The binder covers a mostly helical surface of a DUF2059 domain-containing protein from an unclassified Massilia, where nonpolar side chains lie beside an acidic patch. It is a nanobody of 113 residues, and both chains are numbered sequentially.

Target: MLREIAIAAVARATSYGITDASAQHLFAGLMMTVSPSFDDHAMVKAYLTNPNVPQAERLSQMIAQLPDQTWEQIVRTKRYDALFELEPGQVGGLS

Starting binder: EVQLVESGGGVVQPGGSLRLSCVASRIFDSGDFEAWYRQTPGNQRDWLATINYDGIMIYADSVKGRFTVSRDNAKNTVYLQMNSLRPEDTALYYCRDNYYGYWGQGTLVTVSS

Structure prediction before any mutation:
Amino acid sequence: MLREIAIAAVARATSYGITDASAQHLFAGLMMTVSPSFDDHAMVKAYLTNPNVPQAERLSQMIAQLPDQTWEQIVRTKRYDALFELEPGQVGGLS
Amino acid sequence: EVQLVESGGGVVQPGGSLRLSCVASRIFDSGDFEAWYRQTPGNQRDWLATINYDGIMIYADSVKGRFTVSRDNAKNTVYLQMNSLRPEDTALYYCRDNYYGYWGQGTLVTVSS
């Protein structure tokens, strides 16, 4: 159970260019504490792929800076089947 | 309107400890999470720790091993235990509920010899 979530977290984090082990662990933590599908949100994807921020720091920066409105949307739209998804959720049919 | 009130700040020497409290004006519910942040003048806020209703916890690397977040759902309260405090931990500390967009006034922690 926790192993499968960790595999999904590593796969999705890597797809955004986040390869630091501690950051991938934090990705898994967000899936479990906030929403399995937190990275469905376009603003989250923008933070996770921001080339101006070292990949290891993107998640911490995102958590510090994400607007209240976005957190509310992330929680309201959570999808529990995302716990095991290896690819980012698609908006507009792209992955 | 939901209010989150931080307390427990103060002046402490390096190496000391403090426990911060965050009391909510509402009953916590499943799906809720609360987080601790800190801020110094002229800088962006730093995220420190998050805890959800079920007690699953995540920490920023900068405080892992020194800070512990916890919760008491019966009291609608979240805590931040801060150990091995350093001068760079001097900041205004905030507690935050994700659903209501409320920033309290914070509680000041000063670590100074």

Every structure and outcome here comes from prediction, not from laboratory measurement.

The binder's F33, in CDR1, rests against target V34, W71 and V75. In CDR2, N52, I56 and I58 cover target residues between L26 and T33. Framework Y37 and W47 meet target I63 and A64, and R96 of CDR3 forms a salt bridge with target D68. Each variant is compared with the baseline, the best design so far.

With R96K, N98W and Y99R in CDR3, the binder is predicted to hold the target far more loosely. Lysine keeps the charge that pairs with target D68, while the other replacements alter residues at the fringe of the interface. The variant has no reliable placement on the target, so contacts cannot identify the cause.

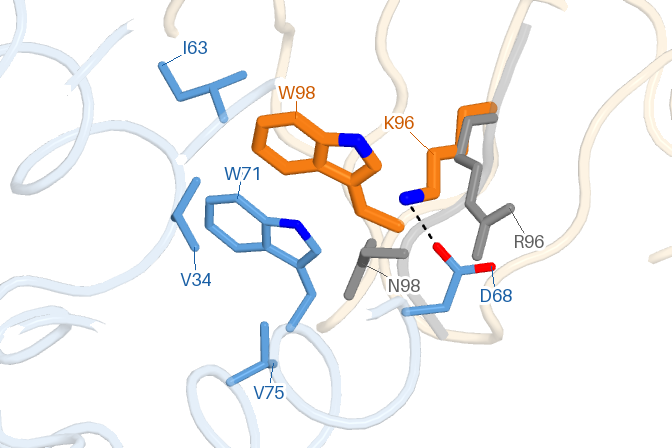
Binder N98W and R96K near target D68, W71 and V75, with old side chains gray, new ones orange and target residues blue. Here and below, any dashes link polar atoms that lie close in one sampled model; the text goes by what most predictions agree on, which may be fewer bonds.

For the variant carrying N98W and G101Y, predicted association is strongly disfavored. In the baseline, N98 grazes target D68, W71, E72 and V75, and G101 grazes D68. Two large rings might be hard to accommodate in this loop, but the modelled complex is too uncertain to tell.

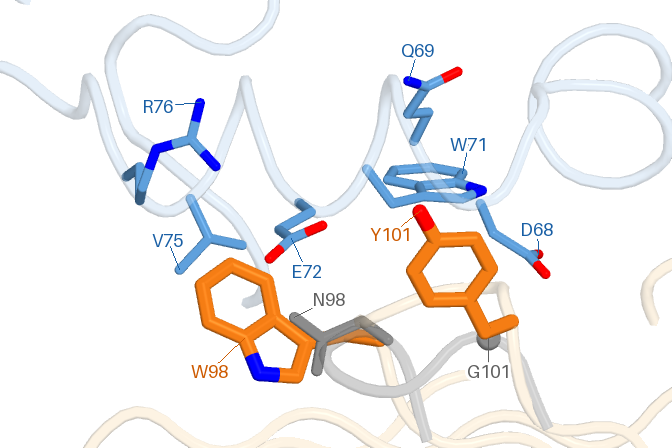
N98W and G101Y overlaid on the baseline pose, near target D68, E72 and V75.

Introducing F33P and I58K severely impairs predicted binding. Proline removes the ring lying against target V34, W71 and V75, and lysine brings a charge to the largely nonpolar patch at target L26, G29, L30 and T33. Either could explain why no clear binding arrangement emerges.

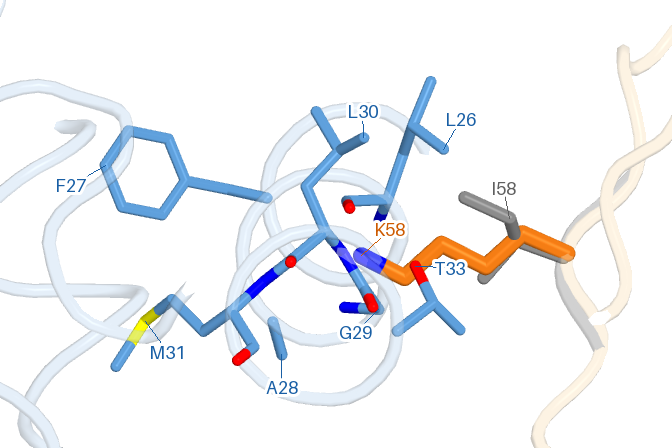
I58K overlaid on the baseline pose, beside target L26, G29, L30 and T33.

For F33P with I56V, much weaker binding is expected. Valine only shortens the side chain touching target M32 and T33, yet the binder again finds no dependable position. The shared proline is a reasonable suspect, though it is not tested alone.

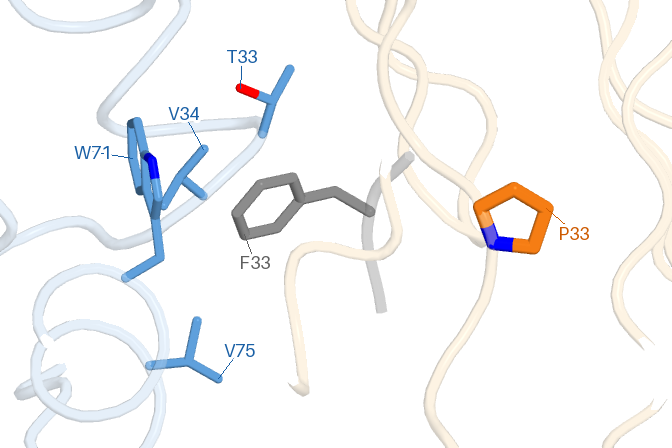
F33P overlaid on the baseline pose, facing target V34, W71 and V75.

G31F, N98D and Y99F probably leave the binder holding the target far less tightly. G31, in CDR1, only brushes target V75 and K78 and may lack room for a ring. Aspartate at 98 could be repelled by target D68 and E72, while Y99F merely removes a hydroxyl. No trustworthy complex is available to check these ideas.

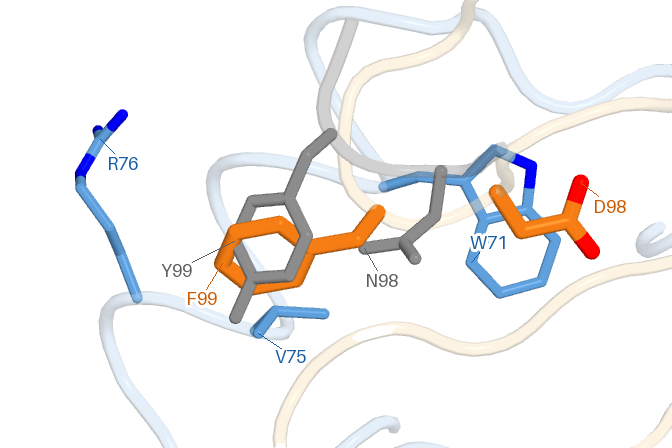
N98D and Y99F overlaid on the baseline pose, near target W71, V75 and R76.

When I58L and Y102F are modelled, the complex is destabilized. Leucine still touches target L26, G29 and L30 but loses T33, and F102 gives up the tyrosine's faint contact with D68. Elsewhere, binder W47 loses target A64, although R96 gains W71 and N98 settles against V75. Isoleucine's branching may fit its patch better, but the two replacements cannot be separated.

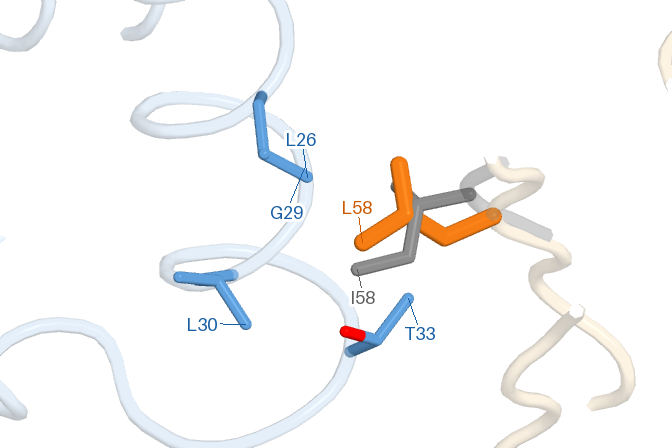
I58L beside target L26, G29, L30 and T33.

With N98S and G101R, the binder is predicted to hold the target more loosely. R101 forms a salt bridge with target E72, but the smaller S98 keeps only a glancing contact with E72, and binder W47 again loses target A64. A new charge pair does not guarantee a better interface.

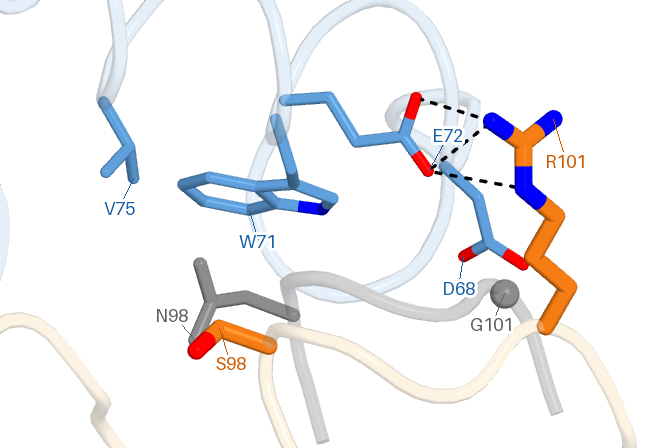
N98S and G101R near target D68, W71, E72 and V75.

For the variant carrying F33W and Y99V, computed association is heavily disfavored. Tryptophan stays aromatic but may be too bulky for the space among target V34, W71 and V75. Valine replaces a ring that only skims target E72. The resulting geometry is unresolved.

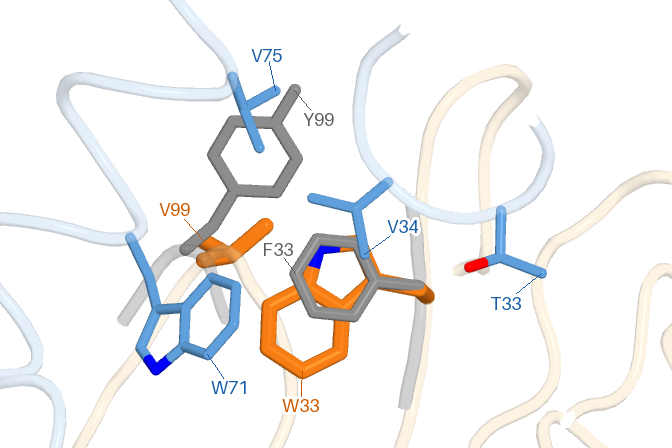
F33W and Y99V overlaid on the baseline pose, near target V34, W71 and V75.

Introducing F33T and R96Y greatly impairs predicted binding. Threonine offers much less nonpolar surface than phenylalanine, and tyrosine cannot form the salt bridge to target D68. Both losses plausibly contribute to the lack of a well-defined complex.

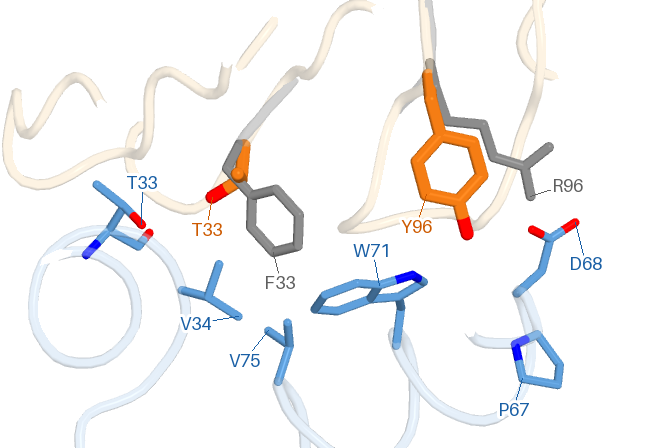
F33T and R96Y overlaid on the baseline pose, near target V34, D68 and W71.

For N52Q, I58F and G101K, the expectation is much poorer binding. Binder N52 hydrogen-bonds to the backbone of target M32, a distance the longer glutamine may not match. Phenylalanine could crowd the patch around target G29. Lysine would seem to suit nearby target D68, but no credible placement shows whether they pair.

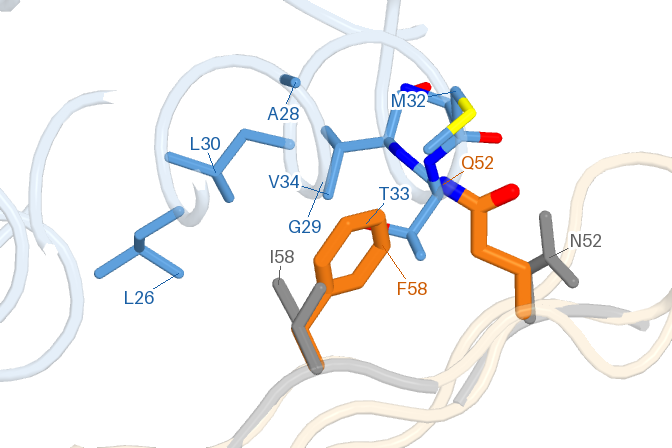
I58F and N52Q overlaid on the baseline pose, near target G29, L30, M32 and T33.

F33M and I58V probably leave the binder attached far less tightly. Both are nonpolar, but methionine lacks the flat ring that meets target W71, and valine has less reach across target L26, G29, L30 and T33. The model cannot position this variant with assurance, which suggests that shape matters as well as hydrophobicity.

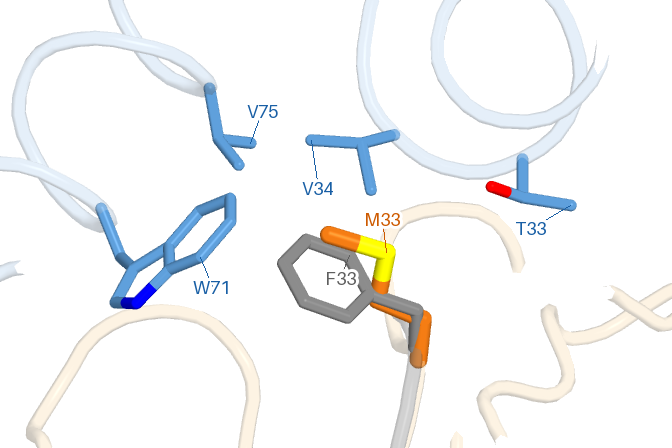
F33M overlaid on the baseline pose, facing target V34, W71 and V75.

When N52S, G101E and Y102M are modelled, the complex is greatly destabilized and its arrangement becomes uncertain. Serine may be too short to reach the backbone of target M32, and glutamate places a negative charge near target D68. Methionine replaces a tyrosine that has little contact to lose.

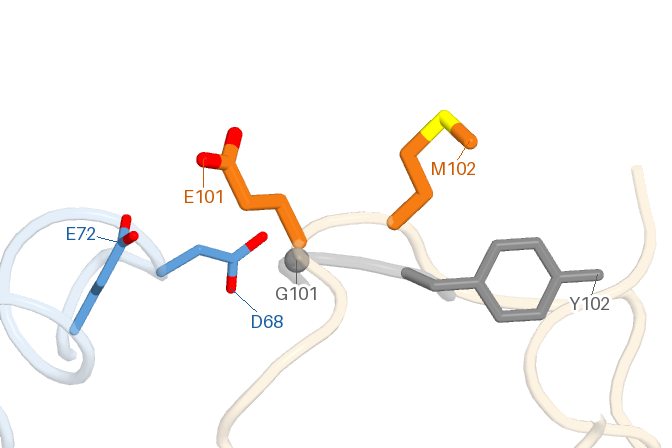
G101E and Y102M overlaid on the baseline pose, near target D68 and E72.

With Y99D and G101A, predicted binding is far looser. The original residues only brush target E72 and D68, respectively. Aspartate may be repelled there, and alanine may restrict the loop, but without a settled complex both remain conjectures.

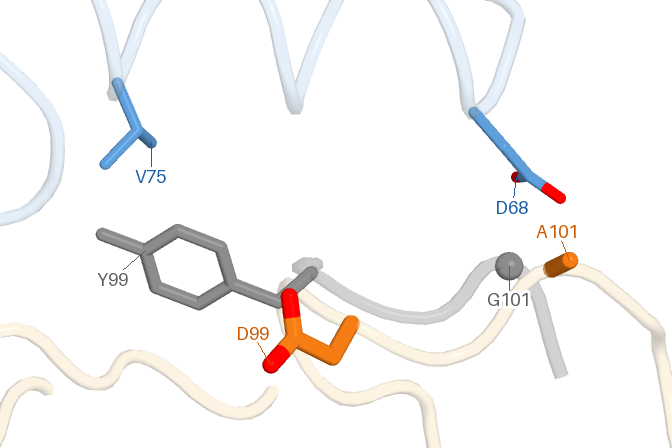
G101A and Y99D overlaid on the baseline pose, near target D68 and V75.

For the variant carrying R96K and Y100L, predicted association is favored over the baseline. K96 preserves the salt bridge to target D68, and L100 lightly touches D68, where the tyrosine had no lasting target contact. The backbone of binder G101 now hydrogen-bonds to D68 too, suggesting that the loop sits better. Neither replacement can take sole credit, and both are carried into the new baseline.

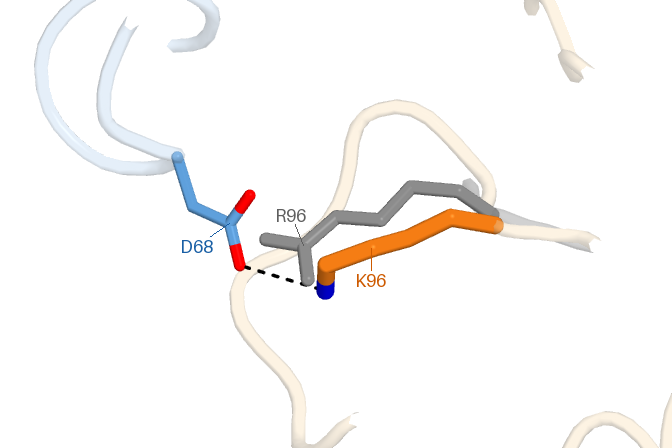
R96K beside target D68.

Introducing F33Y, N52T and I58Y into this baseline sharply impairs predicted binding. Y33 adds a hydroxyl to a nonpolar contact, and Y58 is much bulkier than isoleucine. Threonine may miss the hydrogen bonds that N52 now makes to the backbone of target M32 and T33. No convincing complex remains to distinguish these effects.

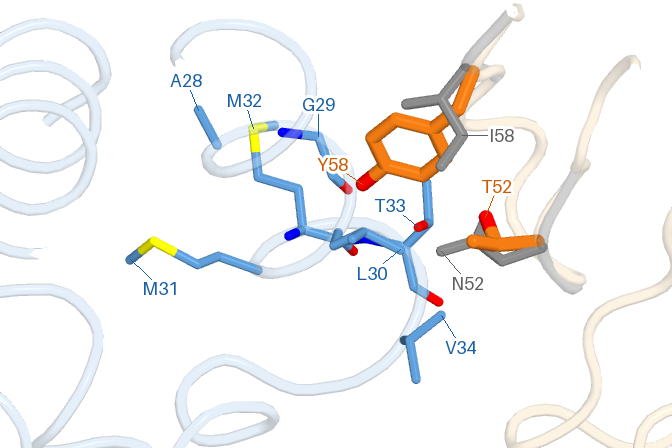
I58Y and N52T overlaid on the baseline pose, near target G29, L30, M32 and T33.

For I58H and G101N, much weaker binding is expected, with no clear placement on the target. Histidine sets a polar ring against target L26 and L30, and asparagine may disturb the backbone hydrogen bond from binder G101 to target D68.

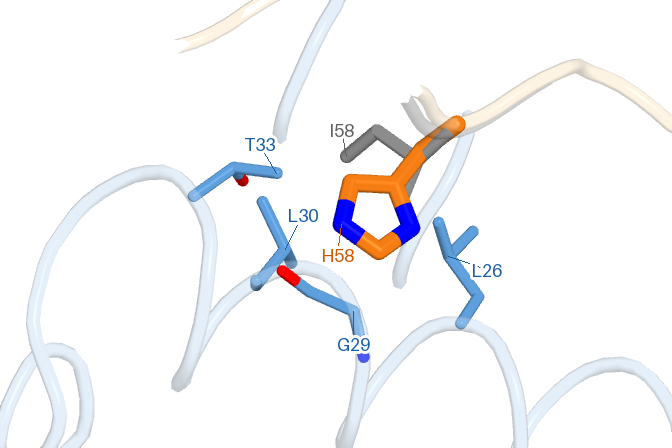
I58H overlaid on the baseline pose, beside target L26, G29, L30 and T33.

N98W, G101Y and Y102K probably leave the binder holding the target more tightly. W98 lies against target E72 and V75, where this baseline's asparagine makes no persistent contact. Y101 trades the backbone bond to target D68 for contact with D68, Q69 and E72, including a hydrogen bond to E72. K102 just grazes D68, bringing positive charge near the acidic patch. The same two rings fared very poorly in the starting binder, so their value appears to depend on K96, L100, K102 or some combination. All three replacements join the baseline.

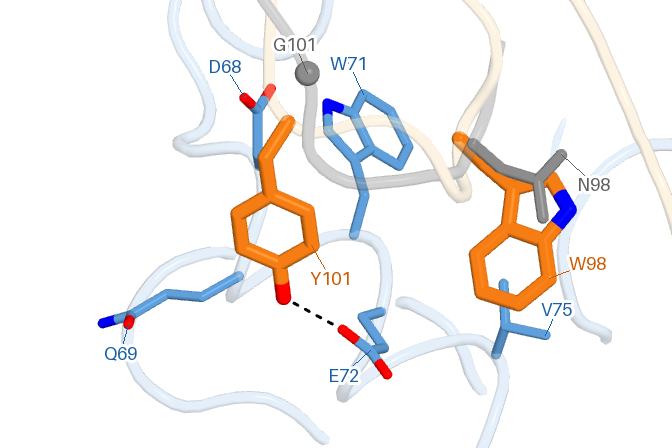
G101Y and N98W against target D68, Q69, E72 and V75.

When F33P, K96R and Y101G are modelled, the complex is strongly destabilized and loses its defined arrangement. Arginine formed the salt bridge to target D68 in the starting binder, so the likelier causes are the missing rings: F33 against target V34, W71 and V75, and Y101 against D68, Q69 and E72.

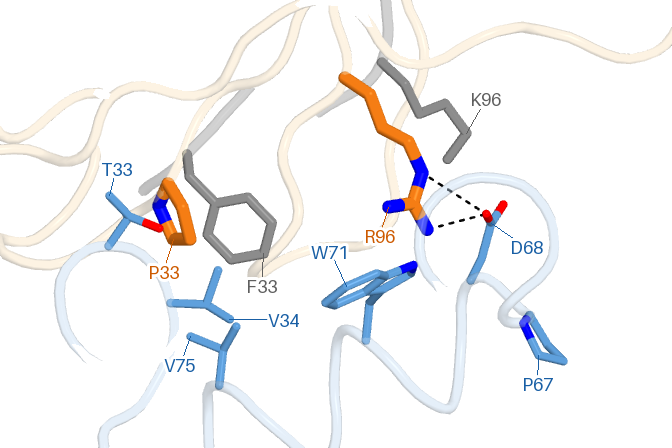
F33P and K96R overlaid on the baseline pose, near target V34, D68, W71 and V75.

The best design overall carries R96K, N98W, Y100L, G101Y and Y102K, all in CDR3. Its interface is modelled with confidence, and it is predicted to bind far better than the starting binder.

Final binder: EVQLVESGGGVVQPGGSLRLSCVASRIFDSGDFEAWYRQTPGNQRDWLATINYDGIMIYADSVKGRFTVSRDNAKNTVYLQMNSLRPEDTALYYCKDWYLYKWGQGTLVTVSS

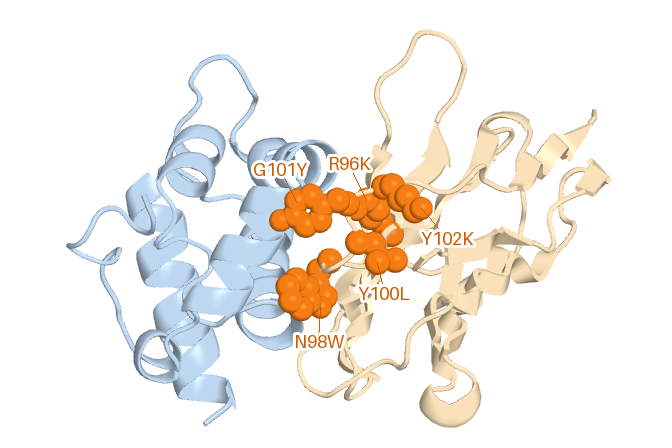
The final complex, with the target pale blue, the binder pale orange and the changed side chains as orange spheres.

For this target, the predictions favor keeping the binder's nonpolar contacts: phenylalanine at 33 against target V34, W71 and V75, isoleucine at 56 against M32 and T33, and isoleucine at 58 across L26, G29, L30 and T33. Binder N52 supplies a hydrogen bond to the target backbone at M32. Every variant altering these positions fares worse, even with conservative replacements, although none changes just one residue.

In the framework, Y37 hydrogen-bonds to the backbone of target I63, Q44 hydrogen-bonds to target Q65, and W47 covers target L26, S60, I63 and A64. Binder D61 ends up near the like-charged target D20, a possible weakness left untested.

At the acidic patch, the predictions favor a positive side chain at binder position 96 to pair with target D68, and tryptophan at 98 and tyrosine at 101 around target E72, in the company of K96, L100 and K102. They argue against adding acidic residues to this loop, and against assuming that large rings will help regardless of their neighbors.